Reshaping a nanobody against a cupin domain

The nanobody in this study covered a patch of β-strands on a cupin type-2 domain-containing protein, along with the neighbouring loops and a short stretch of helix. That surface mixed greasy side chains, polar groups and exposed backbone, with acidic residues around its rim.

Target sequence: MEYEVVDTDSVAEIEMAGIDQFPAGHKQLTAALGLDETHVNVWRYESGDSTAFHAHREQEEVFYVLEGEFEVTLGDPEDPETRRIGPGSAYAAGPEVGHGHEYLGDDEGLVLAIGAPPVDDTFRDPETL

Starting nanobody: QVQLVESGGGSVQAGGSLRLSCAASGTTSPLGTMGWFRQAPGKEREGVAALRTGWDIAYYADSVKGRFTVSLDNAKNTVYLQMNSLKPEDTALYYCAAKEGSGFEVFYEKKYDYWGQGTQVTVSA

This is the structural model for those sequences.
Amino acid sequence: MEYEVVDTDSVAEIEMAGIDQFPAGHKQLTAALGLDETHVNVWRYESGDSTAFHAHREQEEVFYVLEGEFEVTLGDPEDPETRRIGPGSAYAAGPEVGHGHEYLGDDEGLVLAIGAPPVDDTFRDPETL
Amino acid sequence: QVQLVESGGGSVQAGGSLRLSCAASGTTSPLGTMGWFRQAPGKEREGVAALRTGWDIAYYADSVKGRFTVSLDNAKNTVYLQMNSLKPEDTALYYCAAKEGSGFEVFYEKKYDYWGQGTQVTVSA
Repeated sequence: MEYEVVDTDSVAEIEMAGIDQFPAGHKQLTAALGLDETHVNVWRYESGDSTAFHAHREQEEVFYVLEGEFEVTLGDPEDPETRRIGPGSAYAAGPEVGHGHEYLGDDEGLVLAIGAPPVDDTFRDPETL
Repeated sequence: QVQLVESGGGSVQAGGSLRLSCAASGTTSPLGTMGWFRQAPGKEREGVAALRTGWDIAYYADSVKGRFTVSLDNAKNTVYLQMNSLKPEDTALYYCAAKEGSGFEVFYEKKYDYWGQGTQVTVSA
């Protein structure tokens, strides 16, 4: 891709089904912009929704809150740090750092997520047997 | 070599139903993601529905949510697309696609390794 511009309002949302406690949907800016070196998504949350606690082997992730209040969980799954953040705040997790966040409202939450390198290296629980 | 064969396309009146099938052959190795894309005349190809097989998580374009259901028959290595309440806007060539990796970027076409030849769905008013 040389360059691309999109309006996120024109990007089709993808809805997920199958398990509880996941975001209501997302818009894949990675595909809309034709990115090769980063993953970029806007995640939408409804009441009770969360991005489950996980880590990546190699990928660094950044999350920027666009709308709503979130509780972020970071670090060691046995002794994590929690923080509340709202619109205009961001957090980042490097490789192998556990992280997740839960939407605290009853309306709509929006989070911009950016990851690089663009690898599928998620693991959800360092203690999984 | 992995091959994907679609079937079940055809013509139907608005409000009708069709079920598409996509049989995967040529490997016993699990495919991490299987999905459906469509291309209407004069439009770019778009993702419709996909399944991350190891996670049993289904993904739907907003335009088909509540009307389409994707599912997998592991024994037959076949993914299905049940299409209900069809609209003229659903008229398109429907492609099955698969990739070995499992990731949430399920509608990014560049990430798919295998593609079927497509099956036509035509919905008349």

Residues are numbered sequentially along each chain, without an antibody numbering scheme. At the start, the nanobody's CDR2 loop and the adjoining framework paired backbone to backbone with the target around Glu15 and Ala17, while CDR3 reached across target Gln28, Asp36, His39 and Trp43.

Nothing was measured in a lab: every structure and every effect described here was computed. Each trial changed the baseline, meaning the best nanobody up to that point.

Trial 1. Asp56→Ser shortened a CDR2 residue that only grazed target Ala17 and Gly18. The change was predicted to diminish binding sharply, and no reliable complex emerged. Such faint contacts did not explain so large a loss.

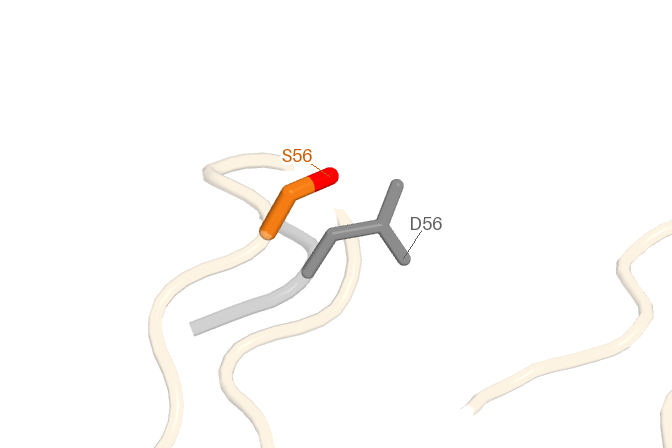
Asp56→Ser, with no target residue near enough to draw; in all close-ups the old side chain is gray, the new one orange and target residues blue. Here and below, any dashes link polar atoms that lie close in one sampled model; the text follows the consensus of the predictions, so the two can differ.

Trial 2. Lys110→Asn replaced a CDR3 lysine that formed a salt bridge with target Asp36. Predicted affinity fell steeply, leaving the nanobody's placement uncertain. Asparagine is shorter and neutral, so it probably could not stand in for that charge pair.

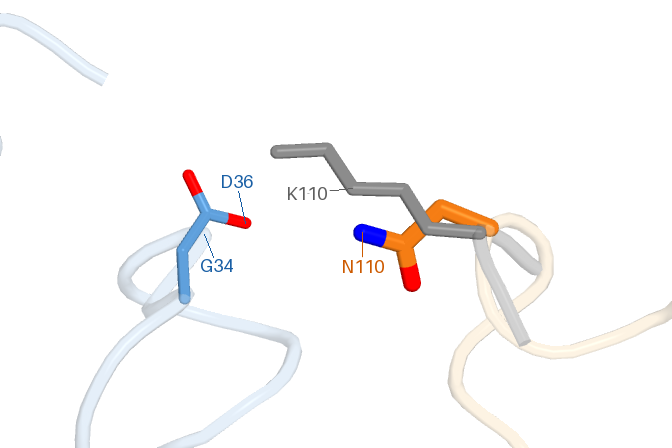
Lys110→Asn overlaid on the baseline pose, with target Gly34 and Asp36.

Trial 3. Glu105→Asn altered a CDR3 residue that hydrogen-bonded to target Thr30 and Asn41 and rested against Thr30 and His39. The calculation strongly disfavored it and gave no trustworthy pose. Asparagine gave up both length and charge, and either might have mattered in this polar spot.

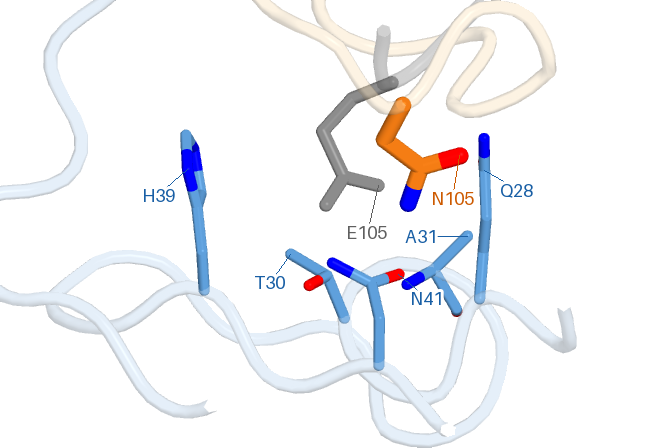
Glu105→Asn overlaid on the baseline pose, with target Gln28, Thr30, Ala31, His39 and Asn41.

Trial 4. Glu105→Gln put an amide of nearly identical size in place of the glutamate lying among target Thr30, His39 and Asn41. This variant was predicted to bind far worse, without a dependable pose. Since the reach was preserved, the site seemed to need the carboxylate itself, a charged group that accepts hydrogen bonds at both oxygens.

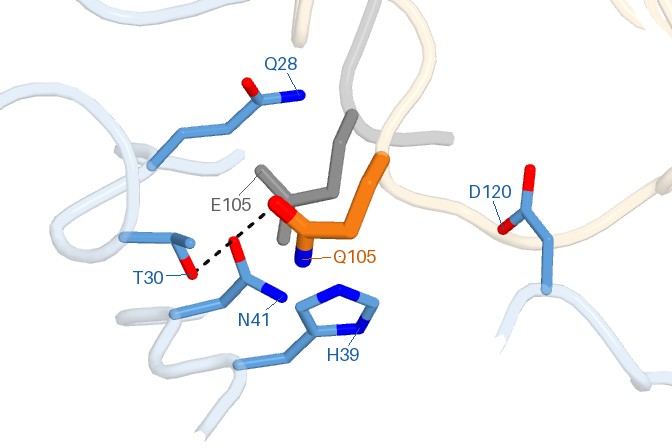
Glu105→Gln, with target Gln28, Thr30, His39, Asn41 and Asp120.

Trial 5. Tyr59→Asp/Gly103→Leu changed two loops at once. In CDR2, Tyr59 lay against target Ile14, Met16 and His26; in CDR3, Gly103 merely brushed target Asp120. Predicted affinity dropped heavily, and the complex could not be modelled with confidence. A small acid would suit that largely greasy patch poorly, and leucine could have strained or crowded CDR3, but the two effects could not be separated.

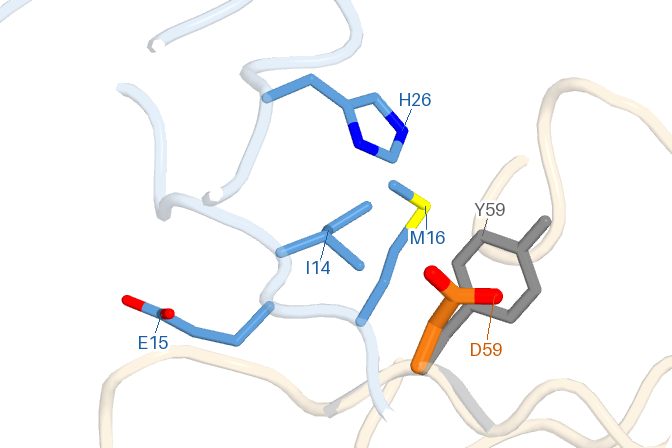
Tyr59→Asp overlaid on the baseline pose, with target Ile14, Glu15, Met16 and His26.

Trial 6. Ala58→Gln lengthened a CDR2 residue whose backbone hydrogen-bonded to that of target Ala17. It was predicted to boost binding and joined the baseline. The backbone bond persisted, and the nanobody's Asp62 no longer sat close to the like-charged target Glu13. Less repulsion may have helped, as may glutamine's greater comfort in a β-strand, though no new side-chain contact accounted for the gain.

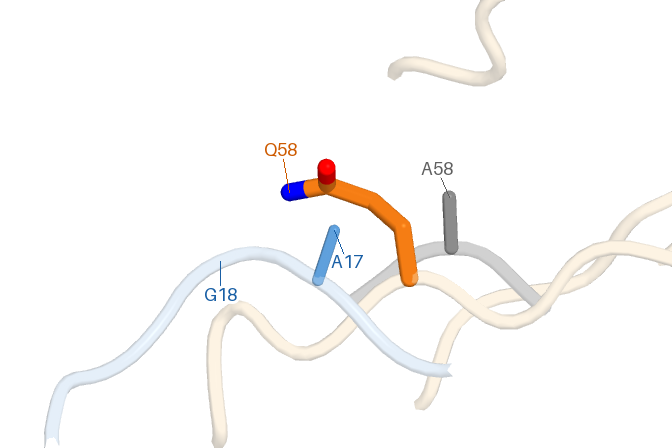
Ala58→Gln, with target Ala17 and Gly18.

Trial 7. Val106→Asn swapped a CDR3 residue that had only fleeting contact with target Gln28. The variant was predicted to bind much worse and found no convincing placement. Little direct contact was at stake, so valine's shape may have been the issue: a side chain branched at its β-carbon restricts the backbone in a way asparagine does not.

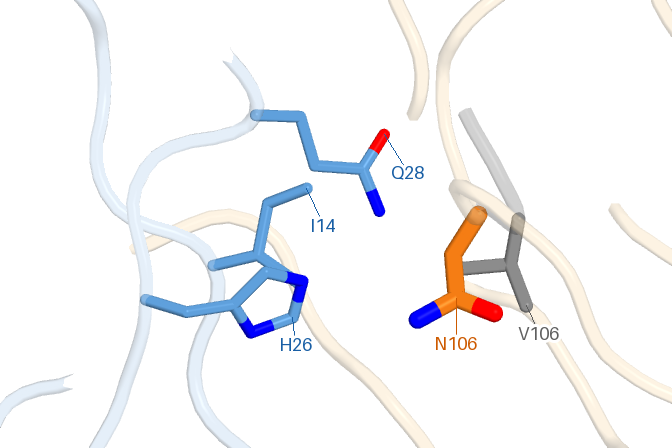
Val106→Asn overlaid on the baseline pose, with target Ile14, His26 and Gln28.

Trial 8. Lys110→Asn was tried on the Gln58 baseline, where the lysine still paired with target Asp36. Predicted affinity again plunged, with no reliable complex. The same result in two backgrounds strengthened the case that this salt bridge anchored CDR3.

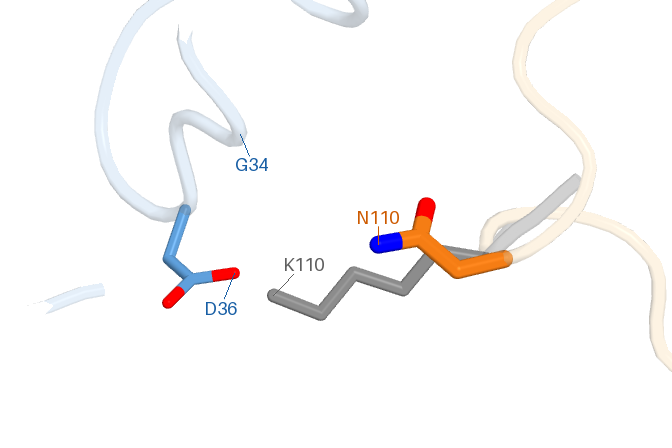
Lys110→Asn overlaid on the Gln58 baseline's pose, with target Gly34 and Asp36.

Trial 9. Ile57→Asn/Gly101→Asn introduced two amides. In this baseline, Ile57 of CDR2 lightly touched target Met16 and Ala17, and Gly101 of CDR3 skimmed target Asp120. The pair was disfavored by the calculation. Asn57 settled against target Phe22 and Asn101 against Asp120, which gained a hydrogen bond from the nanobody's Ser102 but lost its salt bridge with Lys99. That lost bridge, or a polar group in greasy surroundings at position 57, could have outweighed the additions; neither change could be blamed alone.

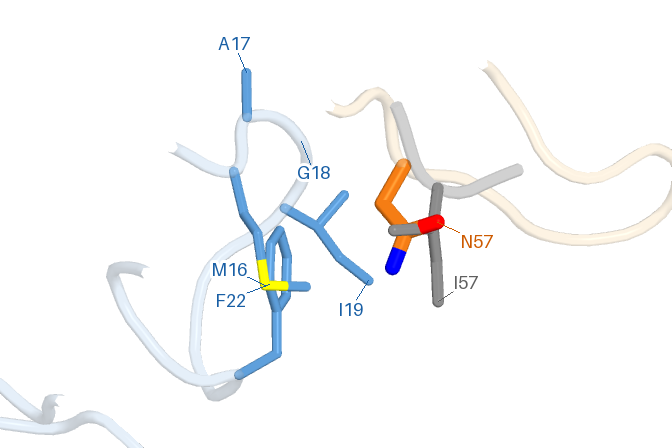
Ile57→Asn, with target Met16, Ala17, Gly18, Ile19 and Phe22.

Trial 10. Tyr59→Phe/Lys99→Arg removed the hydroxyl from the ring covering target Ile14, Met16 and His26, and exchanged the CDR3 base paired with target Asp120. Predicted affinity rose, and both changes were carried forward. Each new residue kept its predecessor's partners. Elsewhere in CDR3, the backbone of Ser102 bonded to target Asp120, Phe104 reached target Met16, and Glu105 hydrogen-bonded to target His39. The loop appeared better seated, although this trial alone could not say which change was responsible.

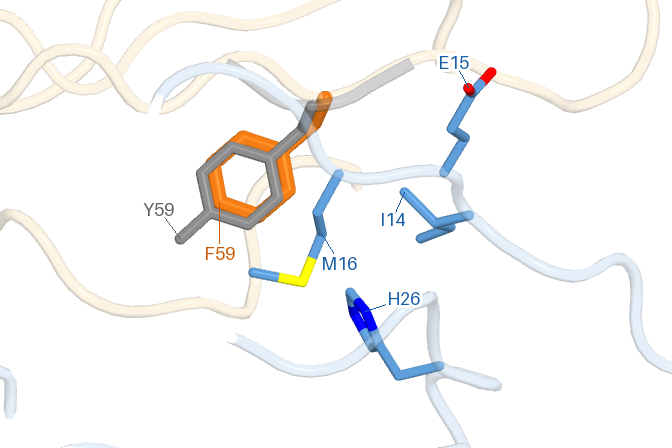
Tyr59→Phe, with target Ile14, Glu15, Met16 and His26.

Trial 11. Arg99→Lys reversed one of those changes, at the salt bridge with target Asp120. Predicted affinity was essentially unchanged, and the baseline kept arginine. Lysine made the same bridge, though Ser102 lost its backbone bond to Asp120. Either base evidently served, which pointed to Phe59 as the main source of the previous gain, perhaps because a plain ring suited the greasy patch better than one bearing a hydroxyl.

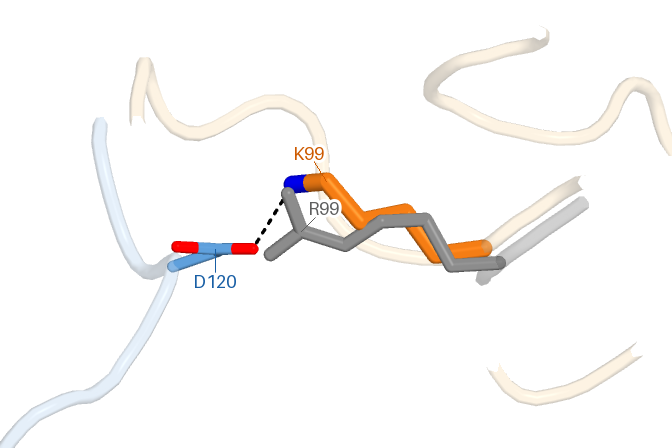
Arg99→Lys, with target Asp120.

Trial 12. Asp56→Ser returned, with the aspartate now grazing target Ala17, Gly18 and Ile19. This time predicted binding held about level, and the change was not adopted. Serine still brushed Ala17 and Gly18. The contrast with trial 1 suggested that the effect depended on the rest of the design, with the improved interface perhaps better able to absorb a small disturbance.

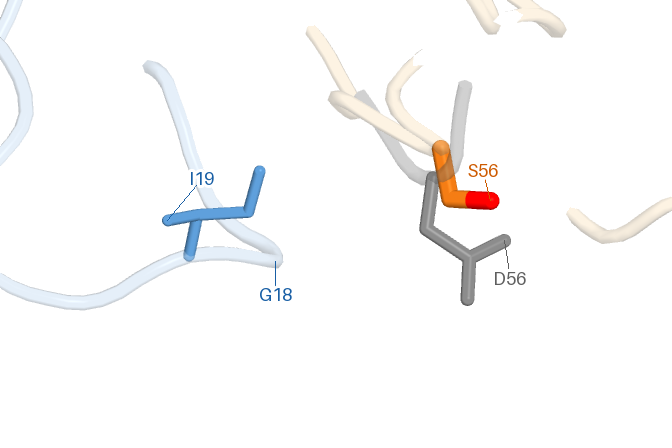
Asp56→Ser, with target Gly18 and Ile19.

Trial 13. Glu105→Tyr placed an aromatic ring where glutamate now contacted target Gln28, Thr30 and His39, hydrogen-bonded to His39 and Asn41, and lay near the like-charged Asp120. It was predicted to diminish binding severely, and no credible pose was found. Any relief from repulsion was apparently small beside the cost of losing the carboxylate, and the ring may also have been too bulky.

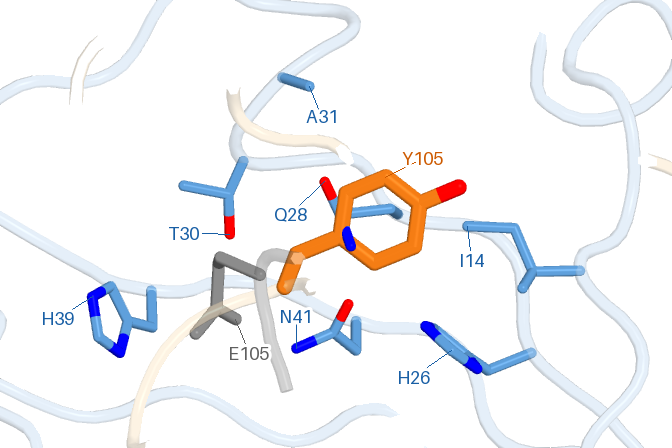
Glu105→Tyr overlaid on the baseline pose, with target Ile14, His26, Gln28, Thr30, Ala31, His39 and Asn41.

Trial 14. Glu105→Val offered a small hydrophobic side chain in place of the same bonds to target His39 and Asn41. The calculation heavily disfavored it and could not place the nanobody reliably. Valine's side chain cannot hydrogen-bond at all. Asparagine, glutamine, tyrosine and valine differed widely, but all lacked the negative charge, the likeliest common cause of their losses.

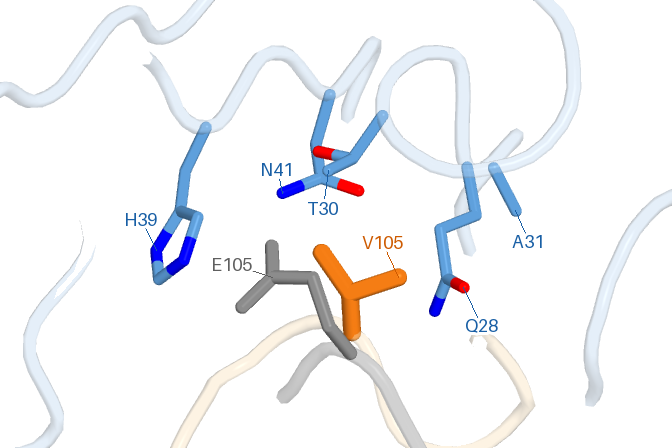
Glu105→Val overlaid on the baseline pose, with target Gln28, Thr30, Ala31, His39 and Asn41.

Trial 15. Val106→Thr exchanged a methyl for a hydroxyl on the residue that just brushed target Gln28. The variant was predicted to bind better and became the baseline. Thr106 hydrogen-bonded to Gln28 through both side chain and backbone, the backbone of neighbouring Phe107 joined in, and Phe104 gained contact with target His26. Meanwhile Glu105 stopped leaning on Gln28, and the nanobody's Lys111 lost a bond to the backbone of target Pro118. Unlike asparagine, threonine kept valine's branched shape, which probably let it add a polar partner without disturbing the loop.

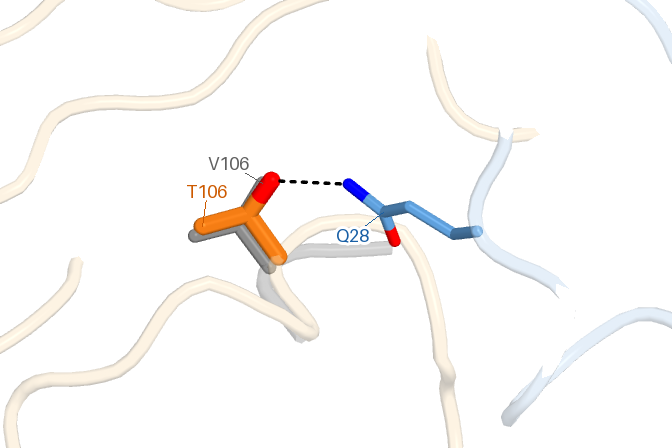
Val106→Thr, with target Gln28.

Trial 16. Lys111→Glu reversed the charge of a CDR3 residue that lay against target His39 and hydrogen-bonded to it. Predicted affinity fell. Glutamate kept both interactions, but the loop's other contacts shifted: Thr106 lost its backbone bond to target Gln28, and Phe104 traded packing on target His26 for a backbone bond. Gly103 and Glu105 gained bonds to target Asp120 and Thr30, respectively. These mixed shifts gave no clear explanation, though an extra negative charge may have been unwelcome on so acidic a target.

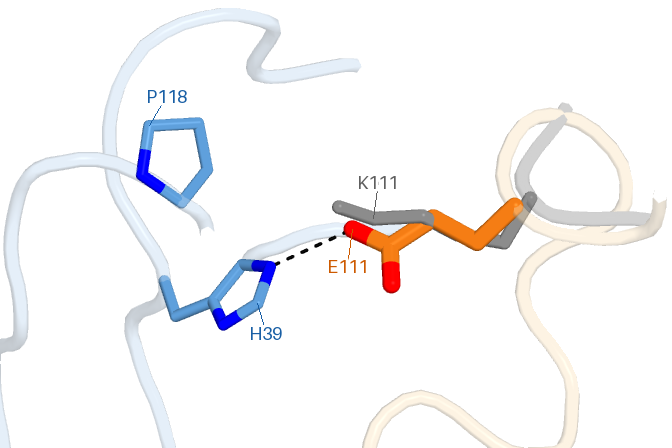
Lys111→Glu, with target His39 and Pro118.

Trial 17. Ile57→Ala trimmed a side chain that by now nestled against target Ile19 and Phe22. It was predicted to diminish binding. Alanine still touched Ile19 but no longer reached Phe22. In CDR3, Lys111 regained its bond to target Pro118, while the contact of Phe104 with target His26 and the backbone bond from Thr106 to target Gln28 disappeared. Consistent with trial 9, this corner seemed to prefer a sizeable hydrophobic residue.

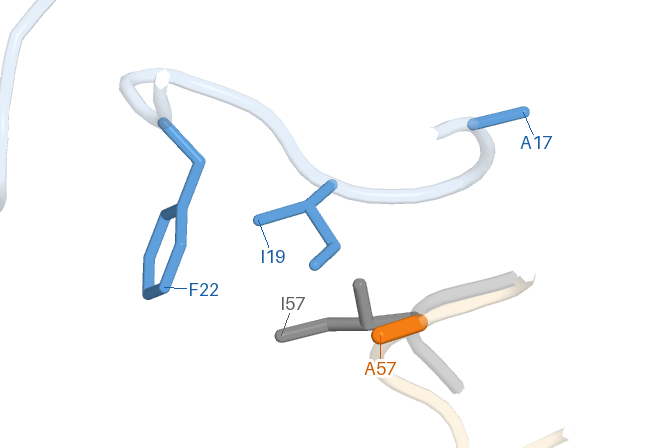
Ile57→Ala, with target Ala17, Ile19 and Phe22.

Trial 18. Met34→Leu/Lys111→Glu combined a change in CDR1, where methionine had no consistent target contact, with the charge reversal beside target His39. The design was predicted to bind worse. Leu34 also stayed clear of the target, and Glu111 kept the hydrogen bond to His39 but not the packing. Gly103 and Glu105 gained the same bonds as in trial 16, and Phe104 again lost its packing on target His26. Glu111 alone had already been disfavored, so it was the likelier cause.

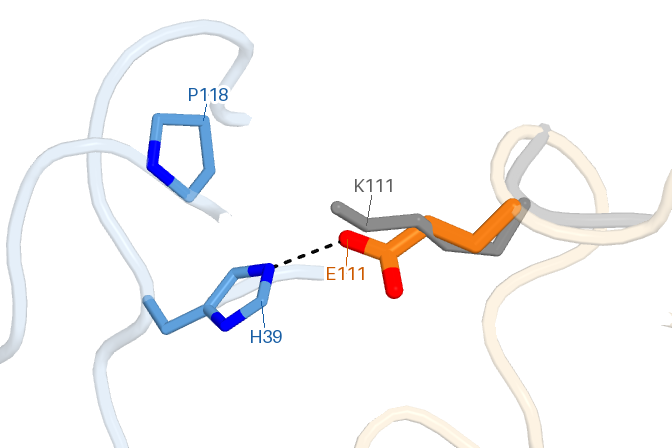
Lys111→Glu from the paired change, with target His39 and Pro118.

The best design overall came from trial 15 and carried Ala58→Gln/Tyr59→Phe/Lys99→Arg/Val106→Thr. It was predicted to bind far better than the starting nanobody, with a confidently modelled interface.

Final nanobody: QVQLVESGGGSVQAGGSLRLSCAASGTTSPLGTMGWFRQAPGKEREGVAALRTGWDIQFYADSVKGRFTVSLDNAKNTVYLQMNSLKPEDTALYYCAAREGSGFETFYEKKYDYWGQGTQVTVSA

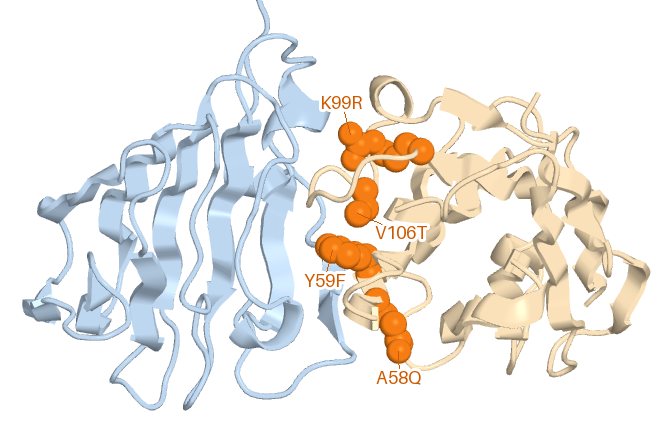
The whole final complex, with the target pale blue, the nanobody pale orange and side chains that differ from the start as orange spheres.

For this target, the predictions favored an interface in two parts. Around CDR2, the backbones of Gln58 and Tyr60 paired with target Ala17 and Glu15. Beside them, the calculation preferred hydrophobic side chains: isoleucine at 57 against target Ile19 and Phe22, and phenylalanine at 59 over target Ile14, Met16 and His26.

In CDR3, the predictions favored glutamate at 105 for target His39 and Asn41, a small branched residue with a hydroxyl at 106 for target Gln28, lysine at 110 for target Asp36, and either lysine or arginine at 99 for target Asp120. The rings of Phe104, Phe107 and Tyr108 supplied further packing and Lys65 paired with target Glu15, though none of these was varied. The calculations argued against a neutral residue at 105, asparagine at 106 or 110, shrinking the side chain at 57, and an acid at 111.